# Fitting an antibody to a putative restriction endonuclease domain

The surface this antibody covers has a helix along one side, a stretch of β-strands along the other, and an acidic loop at its edge. It belongs to a putative restriction endonuclease domain-containing protein from Bacillota.

Target sequence: MYPAPFSVNLDADDENWVEPDISVICDKTKLTDKGCKGAPDFVIEIASPSSRKMDYSTKNALYSNAGVREYWIVDTEKERTTVYRYEEDAAPVIYLFNQEIMIGIYGDLTITIADLLD

Starting antibody Fv: VH: QVQLQQSGPRLVRPSQTLSLTCAISGDSISRRYLFWSWIRQSPSRGLEWLGRTFLTRRWVNDYAVSVKSRITVNPDTSRNQFTLQLNSVTPEDTALYYCARPSPGYIYPGPDFAYWGQGTLVTVSS VL: QSALTQPASVSGSPGQSITISCTGTSSDVRYLDDVSWYQQHPDKAPKVLLYEVDERPSGVSSRFSGSKSGNTASLTISGLQAEDQADYHCSSLLNPTTVVFGGGTKLTVL

Predicted starting complex, target first:
């Protein structure tokens, strides 16, 4: 798990660099001196009013197309988490901060965002 | 700009299938996670969301419980349109039918029906 | 009928402020963070006024504002004008896969 600043070259082509707020990488061969070459497995963005539109639109499309498996948008102002499980072929799900969120790529691991904000 | 143009018959007999089409211009139906919806309106029920189709790695449908056994929403990517089929209609299905989609480039699960078709009044009677 | 309850009608005079409520059941209100509001004039399709409780699309007058408290969302129209006479609808997620609308509110400008 890699918090920002952590550079990710999404297509492994040096053209699509991003710095996700949190990245989880299962394949360590993707790690380089510059950060990550290729898509992380799981990405979390912490939204602010100024970033919200980009997180829901541009970054969502970018991560989905690059092969990210799961993407969360944690919005501290709206007090909600939007969960995209790209491998499940379903609509994204909104969770309140006091709800347990199963990390879909692991299947038995949960996070409750409210517990982390203390 | 984005326009949704509806077509289909305005009179349908009981027990038959209601079939409507929503043609899209100024956008592509194939954008991921863009929710293409059907909504109907009647004096007794107000606005009623019926269902949607959207693309992930495959086309996915979500339907309202009240019509789930009778409804199909299908994309047609070659014609850039999507259809509503509602089987076994009764006079209670008489309504003004709309297609709708959310704001451009804003992909999230909550409703924000920014674009609406012109509406098609469908009467179900013998 | 609907998991979202709106008053059937409200009225106000030009220049006044009015508020239209949209109330969910306690088990359903966890999705009111995504409430949207629509204005509908006779013989026209609904027009989105607000989404995500209080976000206003480009081109919508700042006289329209939204708020939420508990299981009730509110649309406020300030500086009421004759053309505001219309039907108003709220909408929200009922659950992750389904959307619901309120019963609608007829606003009369006296």
């Amino acid at each position: 798990m890699y918090p920002a600043p952590f550079s990710v070259n999404l297509d492994a082509d040096d053209e699509n660099w991003v710095e996700p707020d949190i990245s989880v990488i299962c394949d360590k061969t993707k790690l380089t001196d510059k950060g990550c070459k290729g898509a992380p497995d799981f990405v979390i963005e912490i939204a602010s009013p100024s970033s919200r539109k980009m997180d829901y639109s541009t970054k969502n499309a970018l991560y989905s197309n690059a092969g990210v498996r799961e993407y969360w948008i944690v919005d501290t102002e709206k007090e909600r988490t939007t969960v995209y499980r790209y491998e499940e072929d379903a609509a994204p799900v909104i969770y309140l901060f006091n709800q347990e969120i199963m990390i879909g790529i692991y299947g038995d691991l949960t996070i409750t965002i409210a517990d982390l904000l203390d | 700009q984005v326009q949704l143009q509806q077509s289909g018959p305005r009179l349908v007999r009981p027990s038959q299938t209601l079939s409507l089409t929503c043609a899209i211009s100024g956008d592509s139906i194939s954008r991921r996670y863009l929710f293409w919806s059907w909504i109907r309106q009647s004096p007794s029920r107000g606005l009623e969301w019926l269902g949607r189709t959207f693309l992930t790695r495959r086309w996915v449908n979500d339907y309202a419980v009240s019509v789930k056994s009778r409804i199909t929403v299908n994309p047609d990517t070659s014609r850039n349109q999507f259809t509503l089929q509602l089987n076994s209609v009764t006079p209670e299905d008489t309504a003004l039918y709309y297609c709708a989609r959310p704001s451009p480039g804003y992909i999230y699960p909550g409703p924000d029906f920014a674009y609406w078709g012109q509406g098609t009044l469908v009467t179900v009677s013998s | 009928q609907s998991a979202l309850t709106q008053p059937a009608s409200v009225s106000g005079s030009p220049g006044q402020s009015i508020t239209i409520s949209c109330t969910g059941t306690s088990s359903d209100v966890r999705y009111l963070d995504d409430v949207s509001w629509y204005q509908q004039h006779p013989d026209k399709a609904p027009k989105v006024l607000l989404y995500e409780v209080d976000e206003r699309p480009s081109g919508v007058s700042s006289r329209f504002s939204g708020s939420k408290s508990g299981n009730t969302a509110s649309l406020t129209i300030s500086g009421l004008q004759a053309e505001d006479q219309a039907d108003y609808h709220c909408s929200s997620l009922l659950n992750p896969t389904t959307v619901v609308f309120g019963g609608g509110t007829k606003l009369t400008v006296l």

Antibody residues carry a VH or VL label, and numbering runs sequentially along each chain. Each trial tests a mutation against the best design so far, called the reference. All structures, and all verdicts on whether binding strengthens, weakens or holds, are computed rather than measured.

## The acidic loop and the strand beyond it

Trial 1 makes VH T56R in CDR-H2, where the threonine rests against target D89 and hydrogen-bonds to it. Predicted affinity decreases sharply, and the starting design remains the reference. The variant cannot be placed reliably on the target, so its contacts are unknown. Arginine might seem a natural partner for aspartate, but it is probably too long for the space threonine occupies.

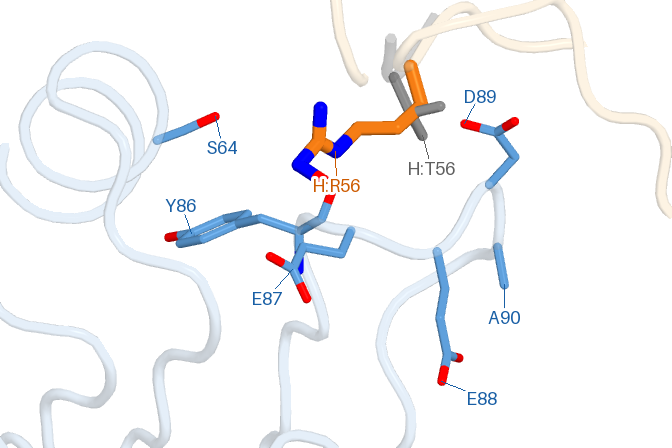
VH T56R beside target S64 and Y86 through A90, with the old side chain in gray, the new one in orange and target residues in blue. Only one of the repeated predictions is pictured each time, with dashes for its possible hydrogen bonds; the text goes by what most predictions agree on, which may be fewer bonds.

Trial 2 moves to CDR-L3 with VL P96I, replacing a proline that lies against target V93. Predicted affinity is about the same, and the proline stays. Isoleucine also meets target V93, while contacts disappear between VH Y106 and target Y56 and between VH P109 and target T82. Either nonpolar side chain seems able to cover this valine.

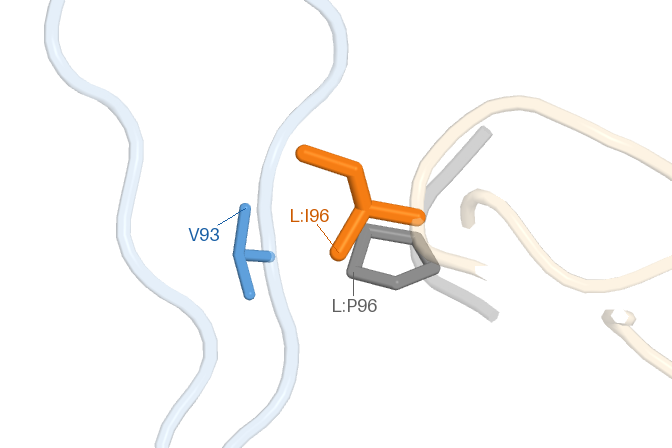
VL P96I beside target V93.

Trial 3 tests VH V60N, at another CDR-H2 position that leans on target D89. Predicted affinity decreases, so the valine is retained. No dependable bound structure emerges for the variant. Asparagine is similar in size but polar and differently branched, so the valine's shape or nonpolar surface may be what helps CDR-H2 settle here.

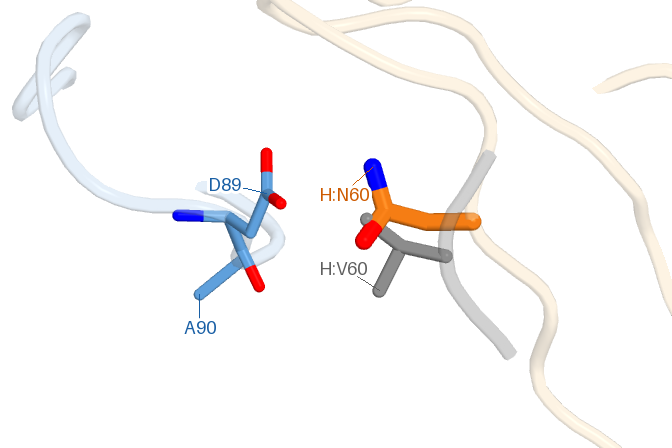
VH V60N with target D89 and A90.

## The helix and the neighboring loop

Trial 4 introduces VH Y106G in CDR-H3. The tyrosine lies across K53 and Y56 on the target's helix. Predicted affinity increases, and this variant becomes the reference. Glycine only grazes target Y56, while VH R32 now nestles against target N65. The contacts alone do not explain the gain; perhaps glycine relieves crowding or allows a more comfortable backbone conformation.

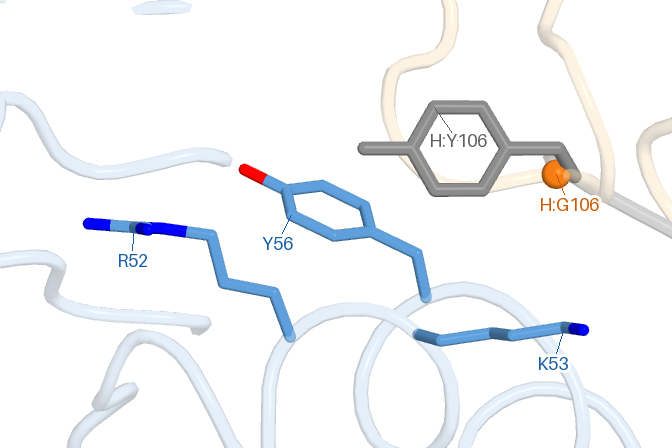
VH Y106G next to target R52, K53 and Y56.

Trial 5 applies VH T56R to the new reference, whose threonine still touches and hydrogen-bonds to target D89. The result is again a large decrease in predicted affinity, and the mutation is dropped. As before, the variant's position on the target is uncertain. The change in CDR-H3 apparently does nothing to accommodate arginine in CDR-H2.

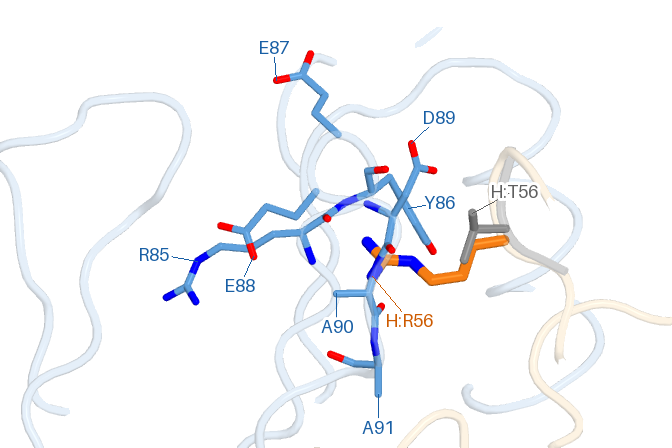
VH T56R overlaid on the earlier design's pose, with target R85 through A91.

Trial 6 exchanges the same threonine, the partner of target D89, for an aromatic residue with VH T56Y. Predicted affinity decreases steeply, leaving the reference as it is. There is no trustworthy complex to inspect. Tyrosine has a hydroxyl too, but carries it at the far end of a ring, probably too far out to reproduce threonine's hydrogen bond.

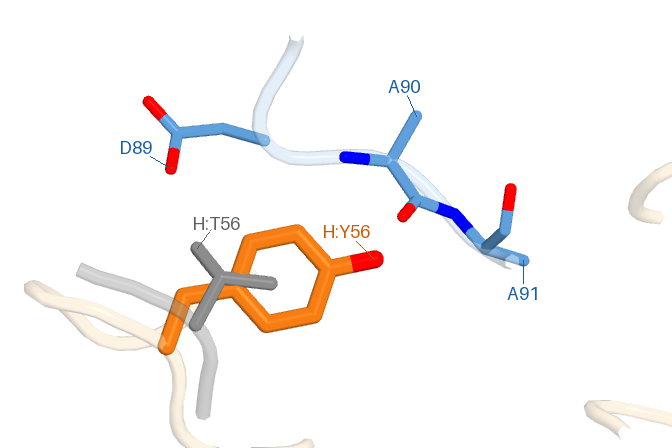
VH T56Y overlaid on the earlier design's pose, with target D89, A90 and A91.

Trial 7, VH T56K, puts a flexible, positively charged side chain where threonine meets target D89. A large decrease in predicted affinity follows, and threonine stays. This variant also lacks a reliable binding arrangement. Together with arginine, lysine suggests that an opposite charge cannot make up for excess length here.

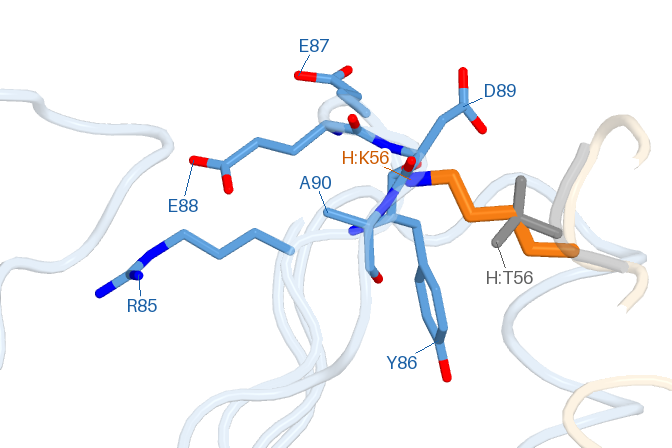
VH T56K overlaid on the earlier design's pose, with target R85 through A90.

Trial 8 makes VH R32H in CDR-H1. In the reference, the arginine touches and hydrogen-bonds to target N65 at the end of the helix. Predicted affinity increases, and the mutation is carried forward with VH Y106G.

Histidine sits against target N60, A61 and S64, with a hydrogen bond to S64. Nearby, VH R57 gains a hydrogen bond to the backbone of target S64 and contact with target Y86. Farther off, target K78 trades a salt bridge with VL D54 for one with VL E52. The compact ring plausibly fits the helix better than a long arginine, though these other shifts may contribute.

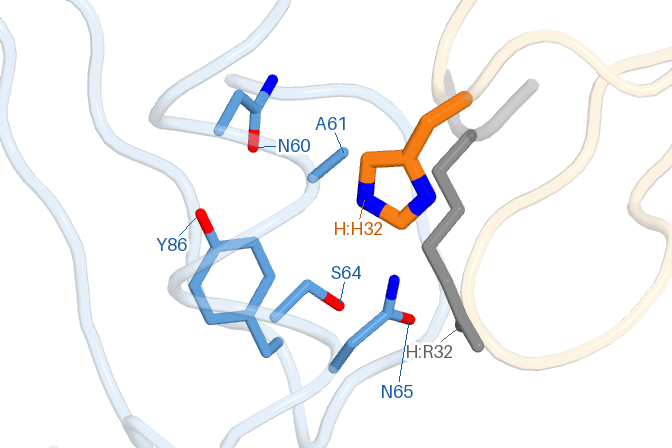
VH R32H among target N60, A61, S64, N65 and Y86.

## The strands and their borders

Trial 9 tests VL D34L in CDR-L1, where the aspartate has no consistent contact with the target. Predicted affinity increases, so leucine joins the reference. It rests on target I94, and VL R30 gains a hydrogen bond to that residue's backbone, while VH Y108 loses contact with target R80. A likely explanation is that leucine gives the isoleucine a hydrophobic partner, which a charged aspartate cannot provide.

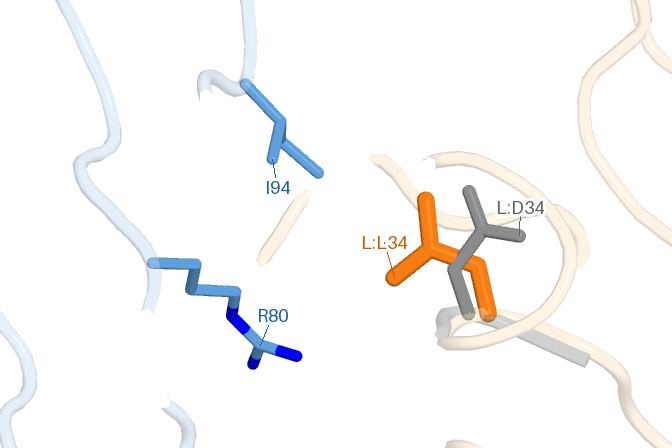
VL D34L with target R80 and I94.

Trial 10 makes VH T56F, swapping the hydrogen-bond partner of target D89 for a nonpolar ring. Predicted affinity decreases greatly, and the reference stands. Phenylalanine merely brushes target A90 and P92, the hydrogen bond is gone, and VH Y33 loses contact with target Y86. Every replacement tried here is larger than threonine, so limited room and loss of that bond are both plausible causes.

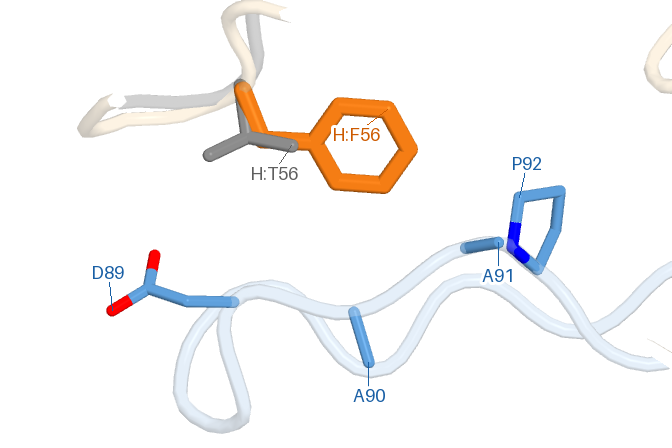
VH T56F beside target D89, A90, A91 and P92.

Trial 11 introduces VH Y108T in CDR-H3, replacing a tyrosine that sits against target Y56. Predicted affinity holds roughly steady, and the mutation is not adopted. Threonine makes only glancing contact with target Y56, which suggests that the contact between the aromatic side chains adds little net benefit.

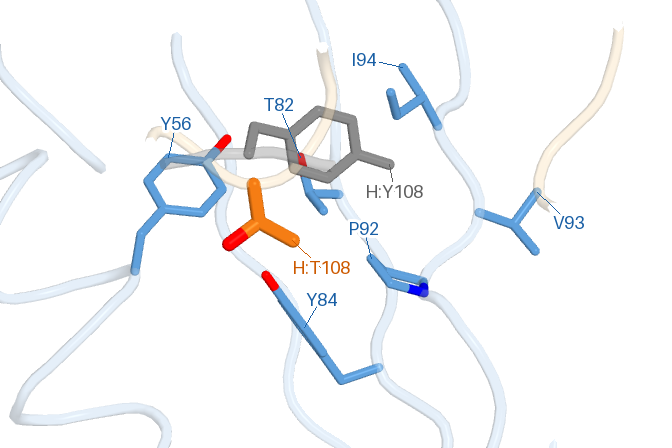
VH Y108T with target Y56, T82, Y84 and P92 through I94.

Trial 12 makes VL L34Y, changing the leucine that covers target I94. Predicted affinity decreases, so leucine is kept. Tyrosine still meets target I94 and also reaches target R80, and VL Y31 comes into contact with target I94. These added contacts do not account for the decline. The larger, more polar side chain may fit with some strain or be costlier to remove from water.

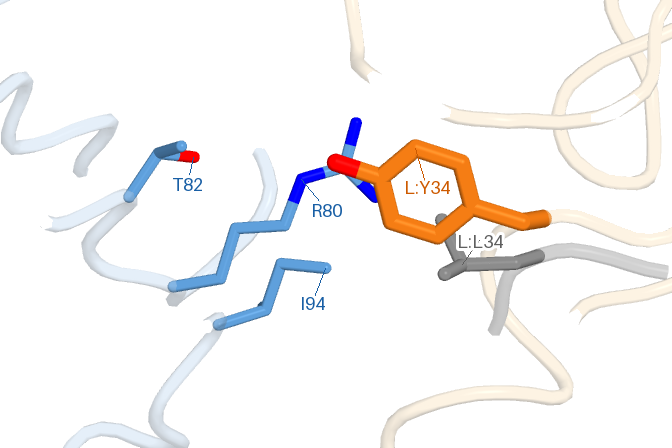
VL L34Y beside target R80, T82 and I94.

## The two ends of the helix

Trial 13 tests VH I107L in CDR-H3, where isoleucine lies against target K53 and Y56. Predicted affinity is essentially unchanged, and the reference keeps isoleucine. Leucine maintains contact with target Y56 but touches R52 instead of K53. This end of the helix seems tolerant of where a nonpolar side chain branches.

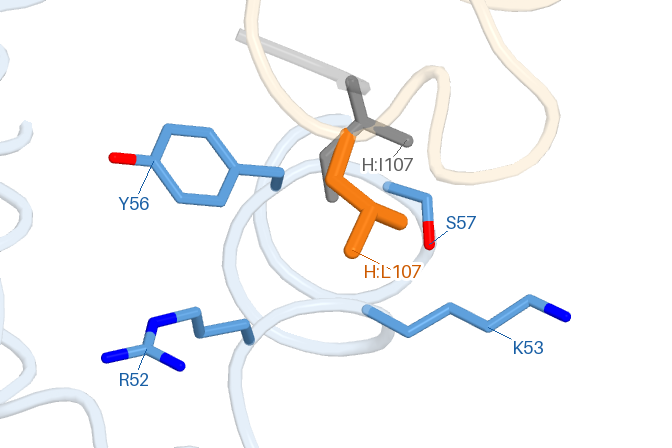
VH I107L with target R52, K53, Y56 and S57.

Trial 14 makes VH R57F in CDR-H2. The arginine hydrogen-bonds to the backbones of target S64 and V68 and lies along target Y86, while its own backbone hydrogen-bonds to target D89. Predicted affinity decreases, and arginine stays. Phenylalanine is left just skimming target D89. Its ring cannot donate hydrogen bonds, so the likely cost is the lost link between the end of the helix and the acidic loop.

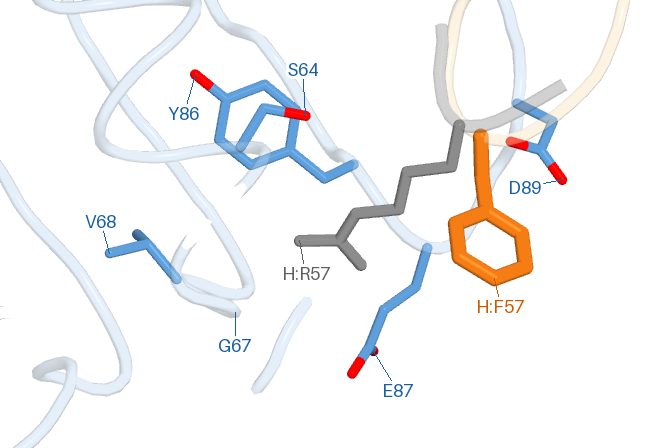
VH R57F among target S64, G67, V68, Y86, E87 and D89.

## The interface as a whole

The best design in the series is the reference from trial 9, combining VH Y106G, VH R32H and VL D34L. Its predicted affinity is far higher than that of the starting design, and its interface is modelled with confidence.

Final sequence: VH: QVQLQQSGPRLVRPSQTLSLTCAISGDSISRHYLFWSWIRQSPSRGLEWLGRTFLTRRWVNDYAVSVKSRITVNPDTSRNQFTLQLNSVTPEDTALYYCARPSPGGIYPGPDFAYWGQGTLVTVSS VL: QSALTQPASVSGSPGQSITISCTGTSSDVRYLDLVSWYQQHPDKAPKVLLYEVDERPSGVSSRFSGSKSGNTASLTISGLQAEDQADYHCSSLLNPTTVVFGGGTKLTVL

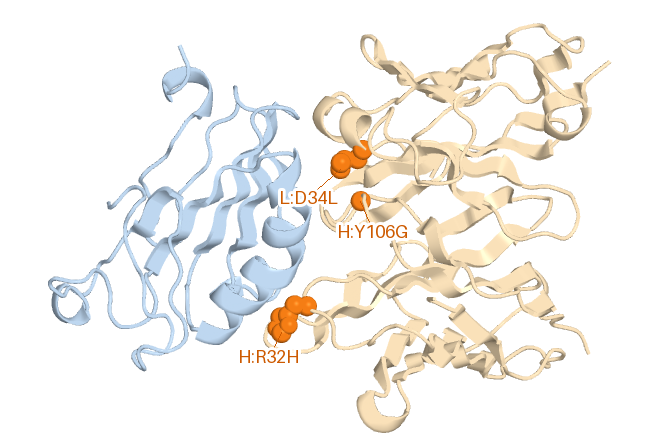
The whole final complex, with the target in pale blue, the antibody in pale orange and side chains that differ from the start as orange spheres.

Around target D89, the predictions favor a closely fitted CDR-H2: a small hydrogen-bonding threonine at VH 56, a nonpolar valine at VH 60, and an arginine at VH 57 that can reach the target's backbone. In the model, VH R58 adds a salt bridge to target D89, VH F54 covers target A90 and A91, and VH Y33 meets target Y84, Y86 and P92, though no trial tests these positions.

Along the helix, the predictions favor histidine over arginine at VH 32, where the final model keeps contact with target A61, and glycine over tyrosine at VH 106. On the strands, they favor a medium-sized aliphatic residue at VL 34 against target I94. Nearby, the untested VL E52 and VL E55 supply negative charge to the basic patch of target K78 and R80. VL 96, VH 107 and VH 108 each tolerate the alternative tried.

For predicted affinity, the choices to avoid are long or aromatic side chains at VH 56 above all, then asparagine at VH 60, phenylalanine at VH 57, and aspartate or tyrosine at VL 34. On this surface, suitable size and well-placed hydrogen bonds appear to matter more than extra contact or opposite charge alone.